# Shaping a nanobody against ribonuclease P protein component 4

The target is ribonuclease P protein component 4, a subunit of the enzyme that trims the 5′ ends of precursor tRNAs.

Target sequence: MIHRNQDPKLQQIARERIDILFREAKLNPEYANRYVFLARKIAMKLNVKIPKEYKMRYCHNCYKYFTSKNVSIRTNAKTKAVEYRCKACGHANRYGYAREKV

Starting nanobody: QVQLVESGGGSVQAGGSLRLSCAASGSTFYFYATAWFRQAPGKGREGVAVIDEGIKYGDAVKGRFTISQDNAKNTLYLQMNSLKPEDTAMYYCAAIPMPPDASDYQRYELYLYWGQGTQVTVSS

In silico complex, binder last:
Amino acid sequence: MIHRNQDPKLQQIARERIDILFREAKLNPEYANRYVFLARKIAMKLNVKIPKEYKMRYCHNCYKYFTSKNVSIRTNAKTKAVEYRCKACGHANRYGYAREKV
Amino acid sequence: QVQLVESGGGSVQAGGSLRLSCAASGSTFYFYATAWFRQAPGKGREGVAVIDEGIKYGDAVKGRFTISQDNAKNTLYLQMNSLKPEDTAMYYCAAIPMPPDASDYQRYELYLYWGQGTQVTVSS
């Protein structure tokens, strides 16, 4: 017996649904926060990871979807990181850019 | 994470044309702001063109270069017309998941993913 969160067939369906939700979030800003919530719920339930490119599209403190209007971007040369500061909650979402350059 | 490979560079006489390509793998360009940068010998890396919530060009290339993106083929293009010797540089494809403010397109340090570059040489 395969548990639901270990079933490869169900996990692949979950990844496809997460992809759809993030495509719809980009197209529908009014619903984007709801789509992020649904994607996170699916990922938890089916034990799948949200890809890094989608994780970078929302705040990891308040989970609001980022637009050019609700985030500020800065770099820190000492840590070789980029920072996405959420304007809604003030959280700094940091990512390393030197390790991603290959 | 996305991986980027440039191609289409080469040598051309002034007035000629080249088309650069940047193939992406590992992820789709759909979720990225994408750009071309260039670096001439002894100079800093400068923004050439960017696609984010709109398209921006550097002043030196406006009207001569065209950036475009085919999401179905996951490929970014730079059509370079009326090439000049001062266009000689290593050209880089770059991407970042969050679109920068249009005024930030020249800030190369904001871009997380880079190709290895393709050389363009324009002789007089």

The site spans target helices carrying F22, R23, K26, L27, E53, Y54, M56 and R57, strands carrying I73, T75, V82, Y84 and Y95, and loops carrying F66, Y97 and E100. The nanobody's CDR1 lies against the helices, while CDR3 reaches across to the strands.

Numbering is sequential along each chain rather than following an antibody scheme, and mutations are always in the binder. Structures and binding outcomes alike are computed, and none has been checked by experiment.

## Variant 1: Y30F, E109L, L112F

In the starting design, Y30 rests on target R23 and K26, E109 on target T75, and L112 on target M56, V82 and Y97. With all three mutations, predicted affinity increases, and this becomes the running best.

F30 keeps a backbone hydrogen bond to target K26 and adds target L27. L109 meets target Y97, and F112 covers target M56, V82 and Y95. Better nonpolar packing probably outweighs lost contacts with target S68 and V71, though no single mutation can take the credit.

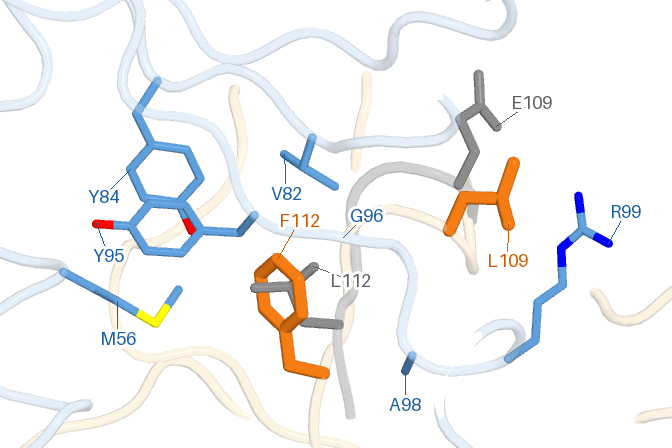
L112F and E109L near target M56, V82 and Y95, with old side chains gray, new ones orange and target residues blue. These views use one predicted model apiece and draw its polar contacts as dashes; some don't hold up in repeat predictions, and the text doesn't count them.

## Variant 2: M98K, P99A, R107N, L110Y

M98 lies against target R57, F66 and Y84, and P99 grazes target I73. R107 hydrogen-bonds to target T75, while L110 touches target T75 and V82. The predicted loss is large, and no reliable pose emerges. One plausible cause is placing a charged lysine among aromatic rings and beside an arginine.

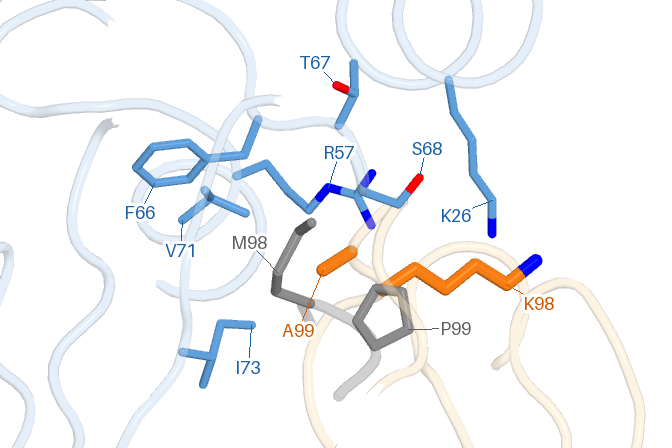
M98K and P99A, laid onto the earlier pose, near target R57, F66 and I73.

## Variant 3: S27N, Y32R, Y113M

S27 hydrogen-bonds to target E53, Y32 leans on that same glutamate, and Y113 brushes target K52. This variant comes out far behind in the prediction.

The nanobody docks differently, with N27 on target K52 and M113 on target V82 and Y97. R32 ends up near target K26, where like charges may repel.

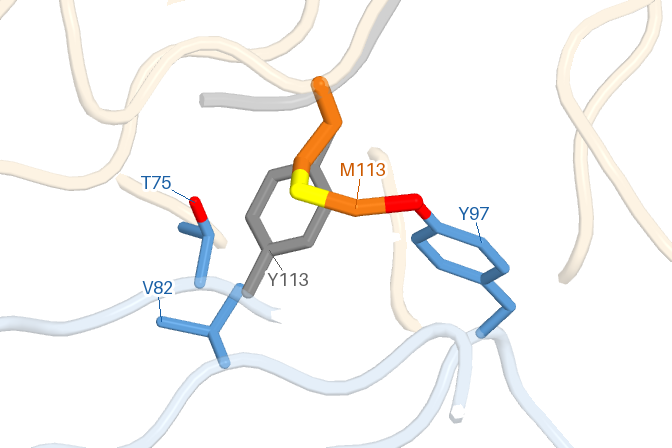
Y113M near target T75, V82 and Y97, with the old binder laid onto the new pose.

## Variant 4: L109M, F112Y

L109 touches target Y97, and F112 sits on target M56, V82 and Y95. The modelled interaction gets weaker.

M109 adds target T75. Y112 keeps target Y95 and hydrogen-bonds to target K52, but leaves the methionine and valine. The hydroxyl may draw the ring off a nonpolar patch worth more than the new bond.

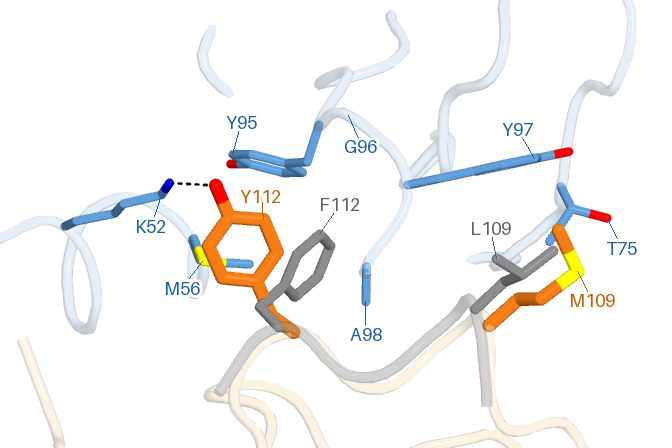
F112Y and L109M near target K52, M56, T75 and Y95.

## Variant 5: T34V, I96V, A102R, D104Y

In the running best, T34, I96 and A102 have no steady target contact, and D104 only skims target I73. The result is a predicted gain, and all four mutations are carried forward.

Y104 rests against target R74, V96 lightly touches target M56 and Y84, and V34 and R102 find no steady partner. These contacts explain little; effects on loop shape are possible.

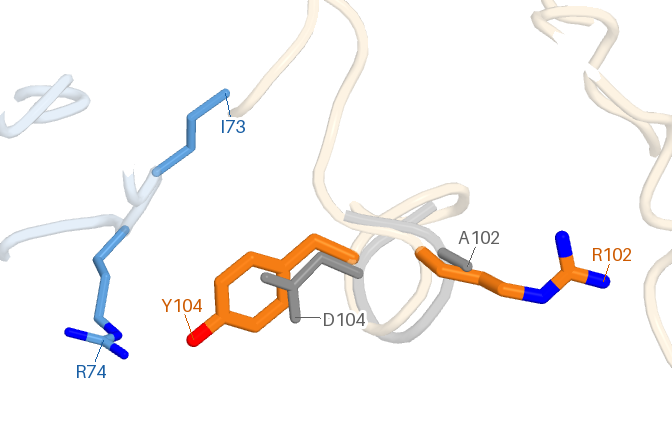
D104Y and A102R, shown with target I73 and R74.

## Variant 6: Y104D, L109R

Y104, on target R74, returns to aspartate, while L109, on target Y97, becomes arginine. The pair comes out ahead in the prediction and gives the new running best.

D104 has no steady contact, but R109 keeps target Y97 and forms a salt bridge with target E100. Arginine seems to suit both neighbours, offering a long stem to the ring and a charge to the carboxylate. Binder P97 also gains packing against target R57.

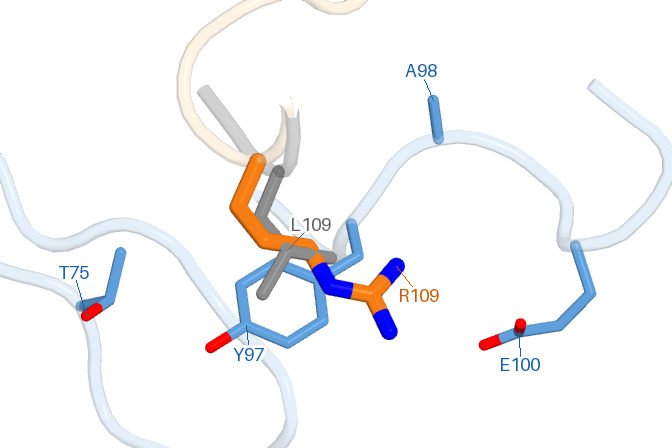
L109R near target Y97 and E100.

## Variant 7: M98Y, R109I, Y113I

M98 contacts target R57, F66 and Y84, R109 pairs with target E100, and Y113 grazes target K52, E53 and M56. Predicted affinity decreases sharply, leaving the pose uncertain. Isoleucine cannot make the salt bridge, and a rigid tyrosine may not fit where flexible methionine does.

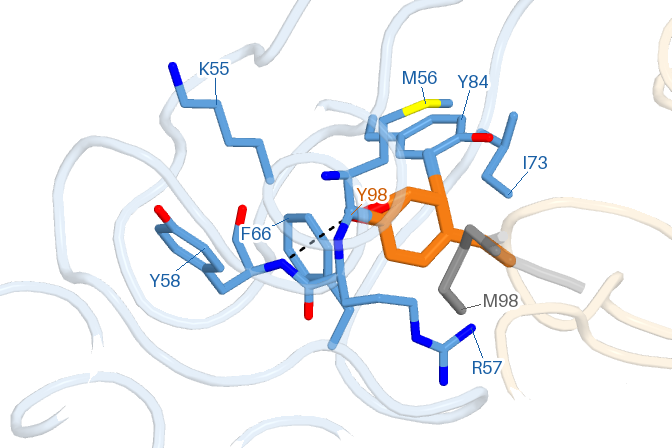
M98Y near target R57, F66 and Y84.

## Variant 8: Y32G, R109E, F112L

Y32 lies on target E53, R109 on target Y97 and E100, and F112 on target M56, V82 and Y95. The modelled interaction gets much weaker, and the binder cannot be placed with confidence. Two rings are gone, and the reversed charge would probably repel target E100.

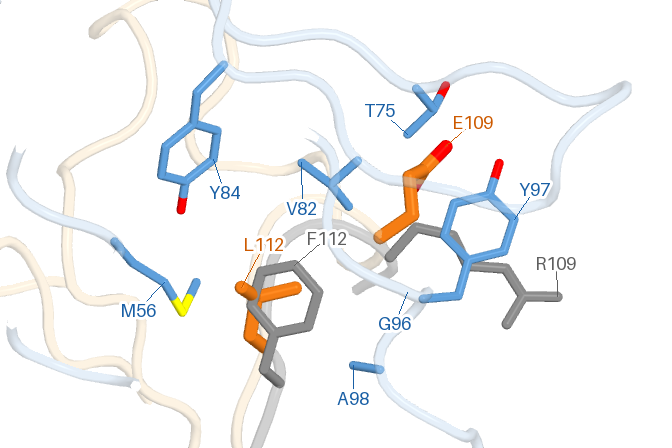
F112L and R109E near target M56, V82 and Y97.

## Variant 9: F30A, Y113T

F30 spans target R23, K26 and L27, whereas Y113 makes only glancing contacts. A large predicted loss follows, with no dependable pose. F30A is the likelier culprit, since a methyl group cannot cover the same surface, but neither mutation is tested alone.

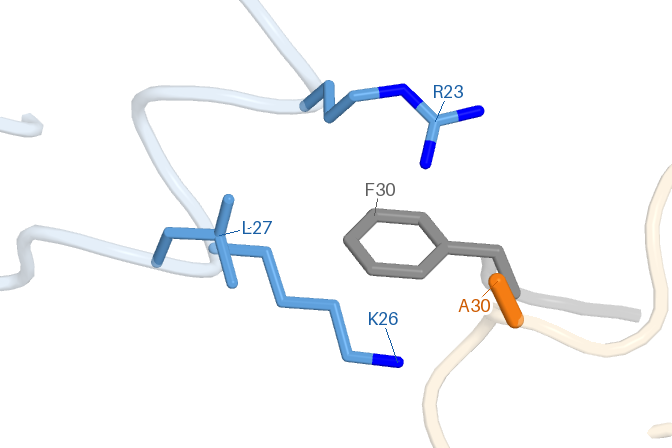
F30A, laid onto the earlier pose, near target R23, K26 and L27.

## Variant 10: F30D, R109M

These mutations replace the ring on target R23, K26 and L27 and the arginine on target Y97 and E100. The variant falls well behind in the prediction.

D30 retains only the backbone hydrogen bond to target K26, and M109 merely brushes target T75, V82 and Y97. Although the helix is basic here, aspartate gains no salt bridge, suggesting that this patch serves mainly as a packing surface.

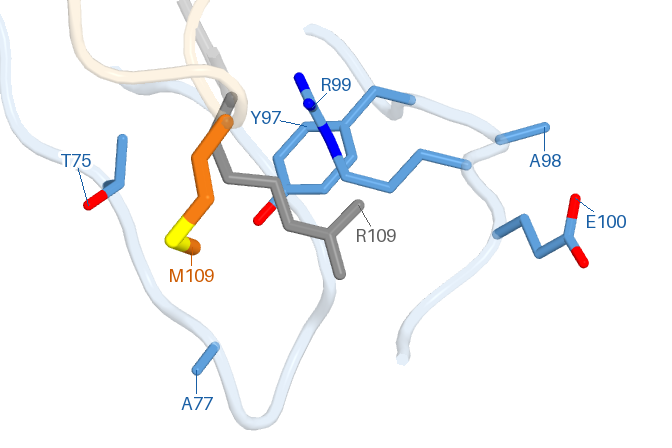
R109M near target T75, Y97 and E100.

## Variant 11: F30V, M98V

Valine replaces both F30, on target R23, K26 and L27, and M98, on target R57, F66 and Y84. Predicted affinity drops steeply.

V30 hardly reaches target K26, and V98 keeps only target Y84, although binder R107 gains packing on target T75. Hydrophobicity alone appears insufficient when the side chains are this short.

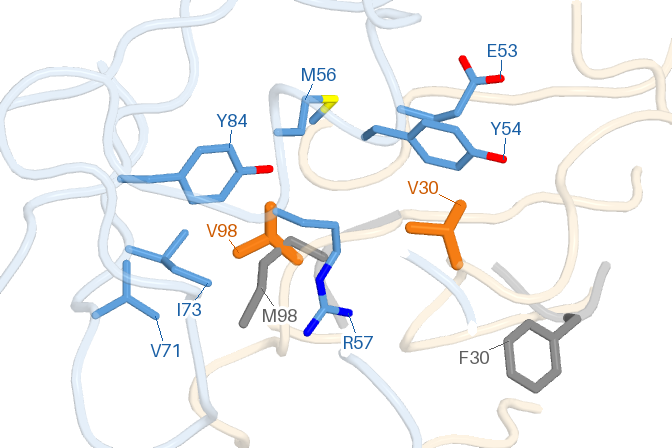
M98V and F30V, shown with target Y54, R57 and Y84.

## Variant 12: F30E, F31E, Y113R

F30 covers target R23, K26 and L27, F31 sits against target F22, R23 and Y54, and Y113 skims the helix around target E53. The modelled interaction is far weaker, and no pose is trustworthy. Glutamates would be costly to shield from water, and presumably cannot replace the aromatic packing.

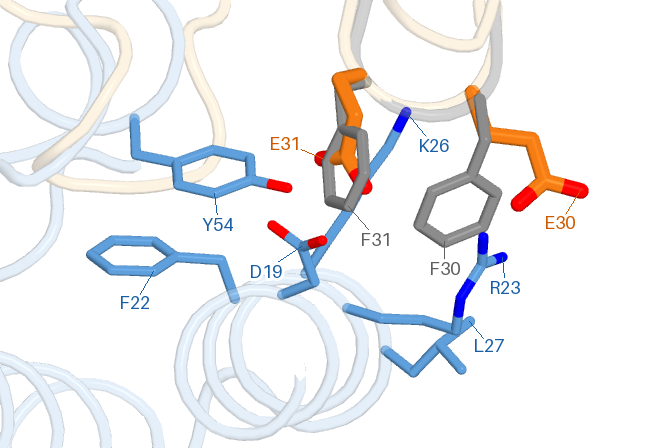
F31E and F30E, laid onto the earlier pose, near target F22, R23, K26 and Y54.

## Variant 13: Y32G, P99V

Y32 rests on target E53, and P99 lightly touches target R57 and I73. Changing them brings a large predicted loss.

G32 has no steady contact, while V99 still grazes target I73. CDR1 rearranges: binder F29 takes over the backbone bond to target K26, F30 moves onto target Y54, and S27 loses its hydrogen bond. Adding a glycine and removing a proline may loosen both loops.

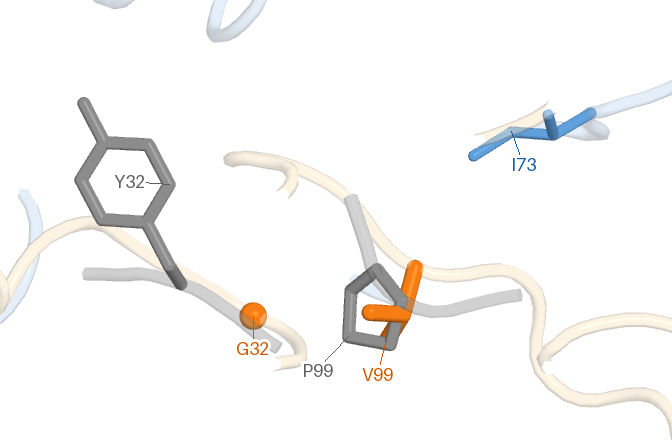
Y32G and P99V with target I73, the old binder laid onto the new pose.

## Variant 14: F31Q, Y32E, P97F, M98F

F31 and Y32 lie on the target helices, P97 on target E53, M56 and R57, and M98 on target R57, F66 and Y84. The prediction puts this variant far behind.

The pose shifts. Q31 loses steady contact, F97 makes its backbone bond to target Y84 instead of R57, and F98 moves to target I73. Binder F30 also loses its backbone bond. A new salt bridge from E32 to target R57 apparently cannot offset so much disruption.

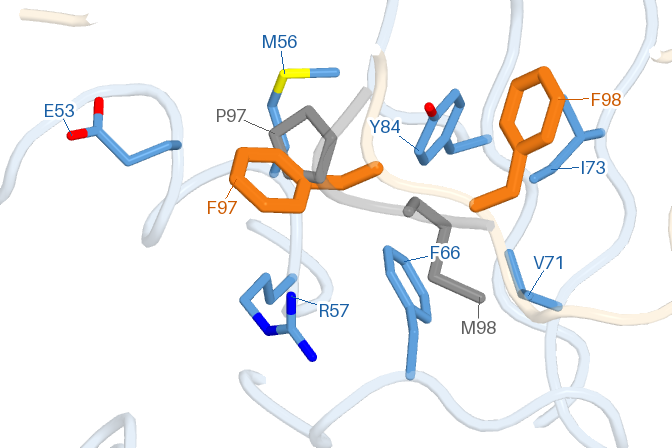
M98F and P97F near target M56, R57, I73 and Y84.

## Variant 15: F30Y, F31L, R109T, F112L

F30 and F31 share target R23, R109 pairs with target E100, and F112 covers target M56, V82 and Y95. Predicted affinity decreases greatly, with no clear docking position. Y30 and L112 both made contacts in the starting design, so F31L and R109T are suspects, though the two reversions may contribute.

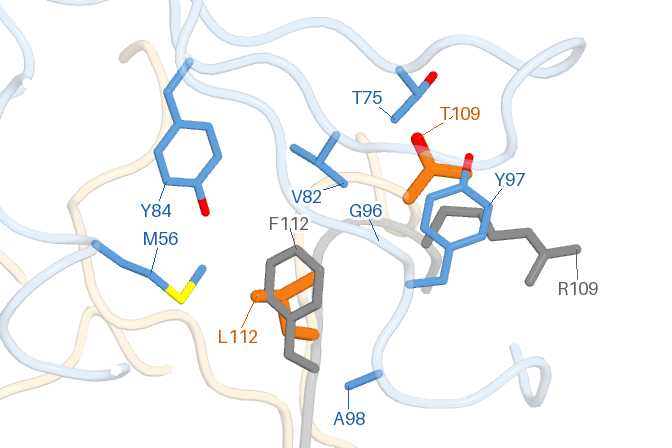
F112L and R109T near target M56, V82 and Y97.

## Variant 16: S27E, P97A, M98L, Y111K

S27 hydrogen-bonds to target E53, P97 and M98 lie around target R57, and Y111 brushes target A98. The modelled interaction weakens greatly, and the pose is unresolved. E27 would probably face a like charge, while alanine gives up proline's backbone restraint.

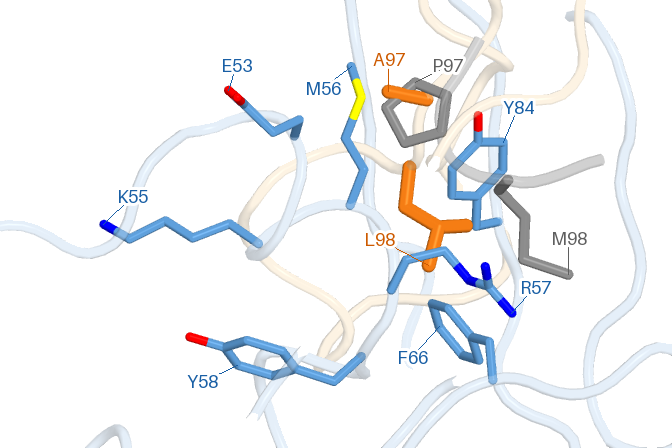
M98L and P97A, laid onto the earlier pose, near target M56, R57, F66 and Y84.

## The final design: Y30F, T34V, I96V, A102R, E109R, L112F

Variant 6 is the overall best, far ahead of the start in the prediction and with a confidently modelled interface.

Final sequence: QVQLVESGGGSVQAGGSLRLSCAASGSTFFFYAVAWFRQAPGKGREGVAVIDEGIKYGDAVKGRFTISQDNAKNTLYLQMNSLKPEDTAMYYCAAVPMPPDRSDYQRYRLYFYWGQGTQVTVSS

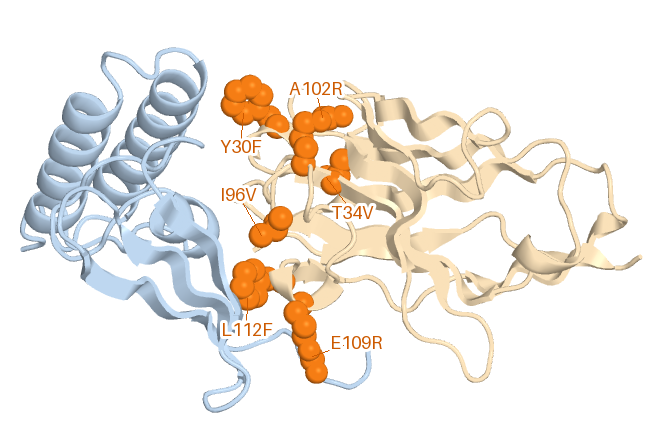
The whole final complex, with the target pale blue, the binder pale orange and side chains that differ from the start as orange spheres.

## What this target wants

Every variant changes several residues, so preferences at single positions are inferences. In CDR1, the predictions favor aromatic rings: F30 on target R23, K26 and L27, and F31 on target F22, R23 and Y54. Y32 and the small, polar S27 both meet target E53.

In CDR3, they favor P97 with its backbone bond to target R57, and the long, flexible M98 against target F66 and Y84. R107 hydrogen-bonds to target T75, R109 combines packing on target Y97 with a salt bridge to target E100, and the nonpolar L110 and F112 cover the patch around target V82.

The predictions disfavor combinations that shrink or charge the CDR1 rings, replace the binder's P97, M98 or P99, remove the positive charge from R109, or add a hydroxyl to F112.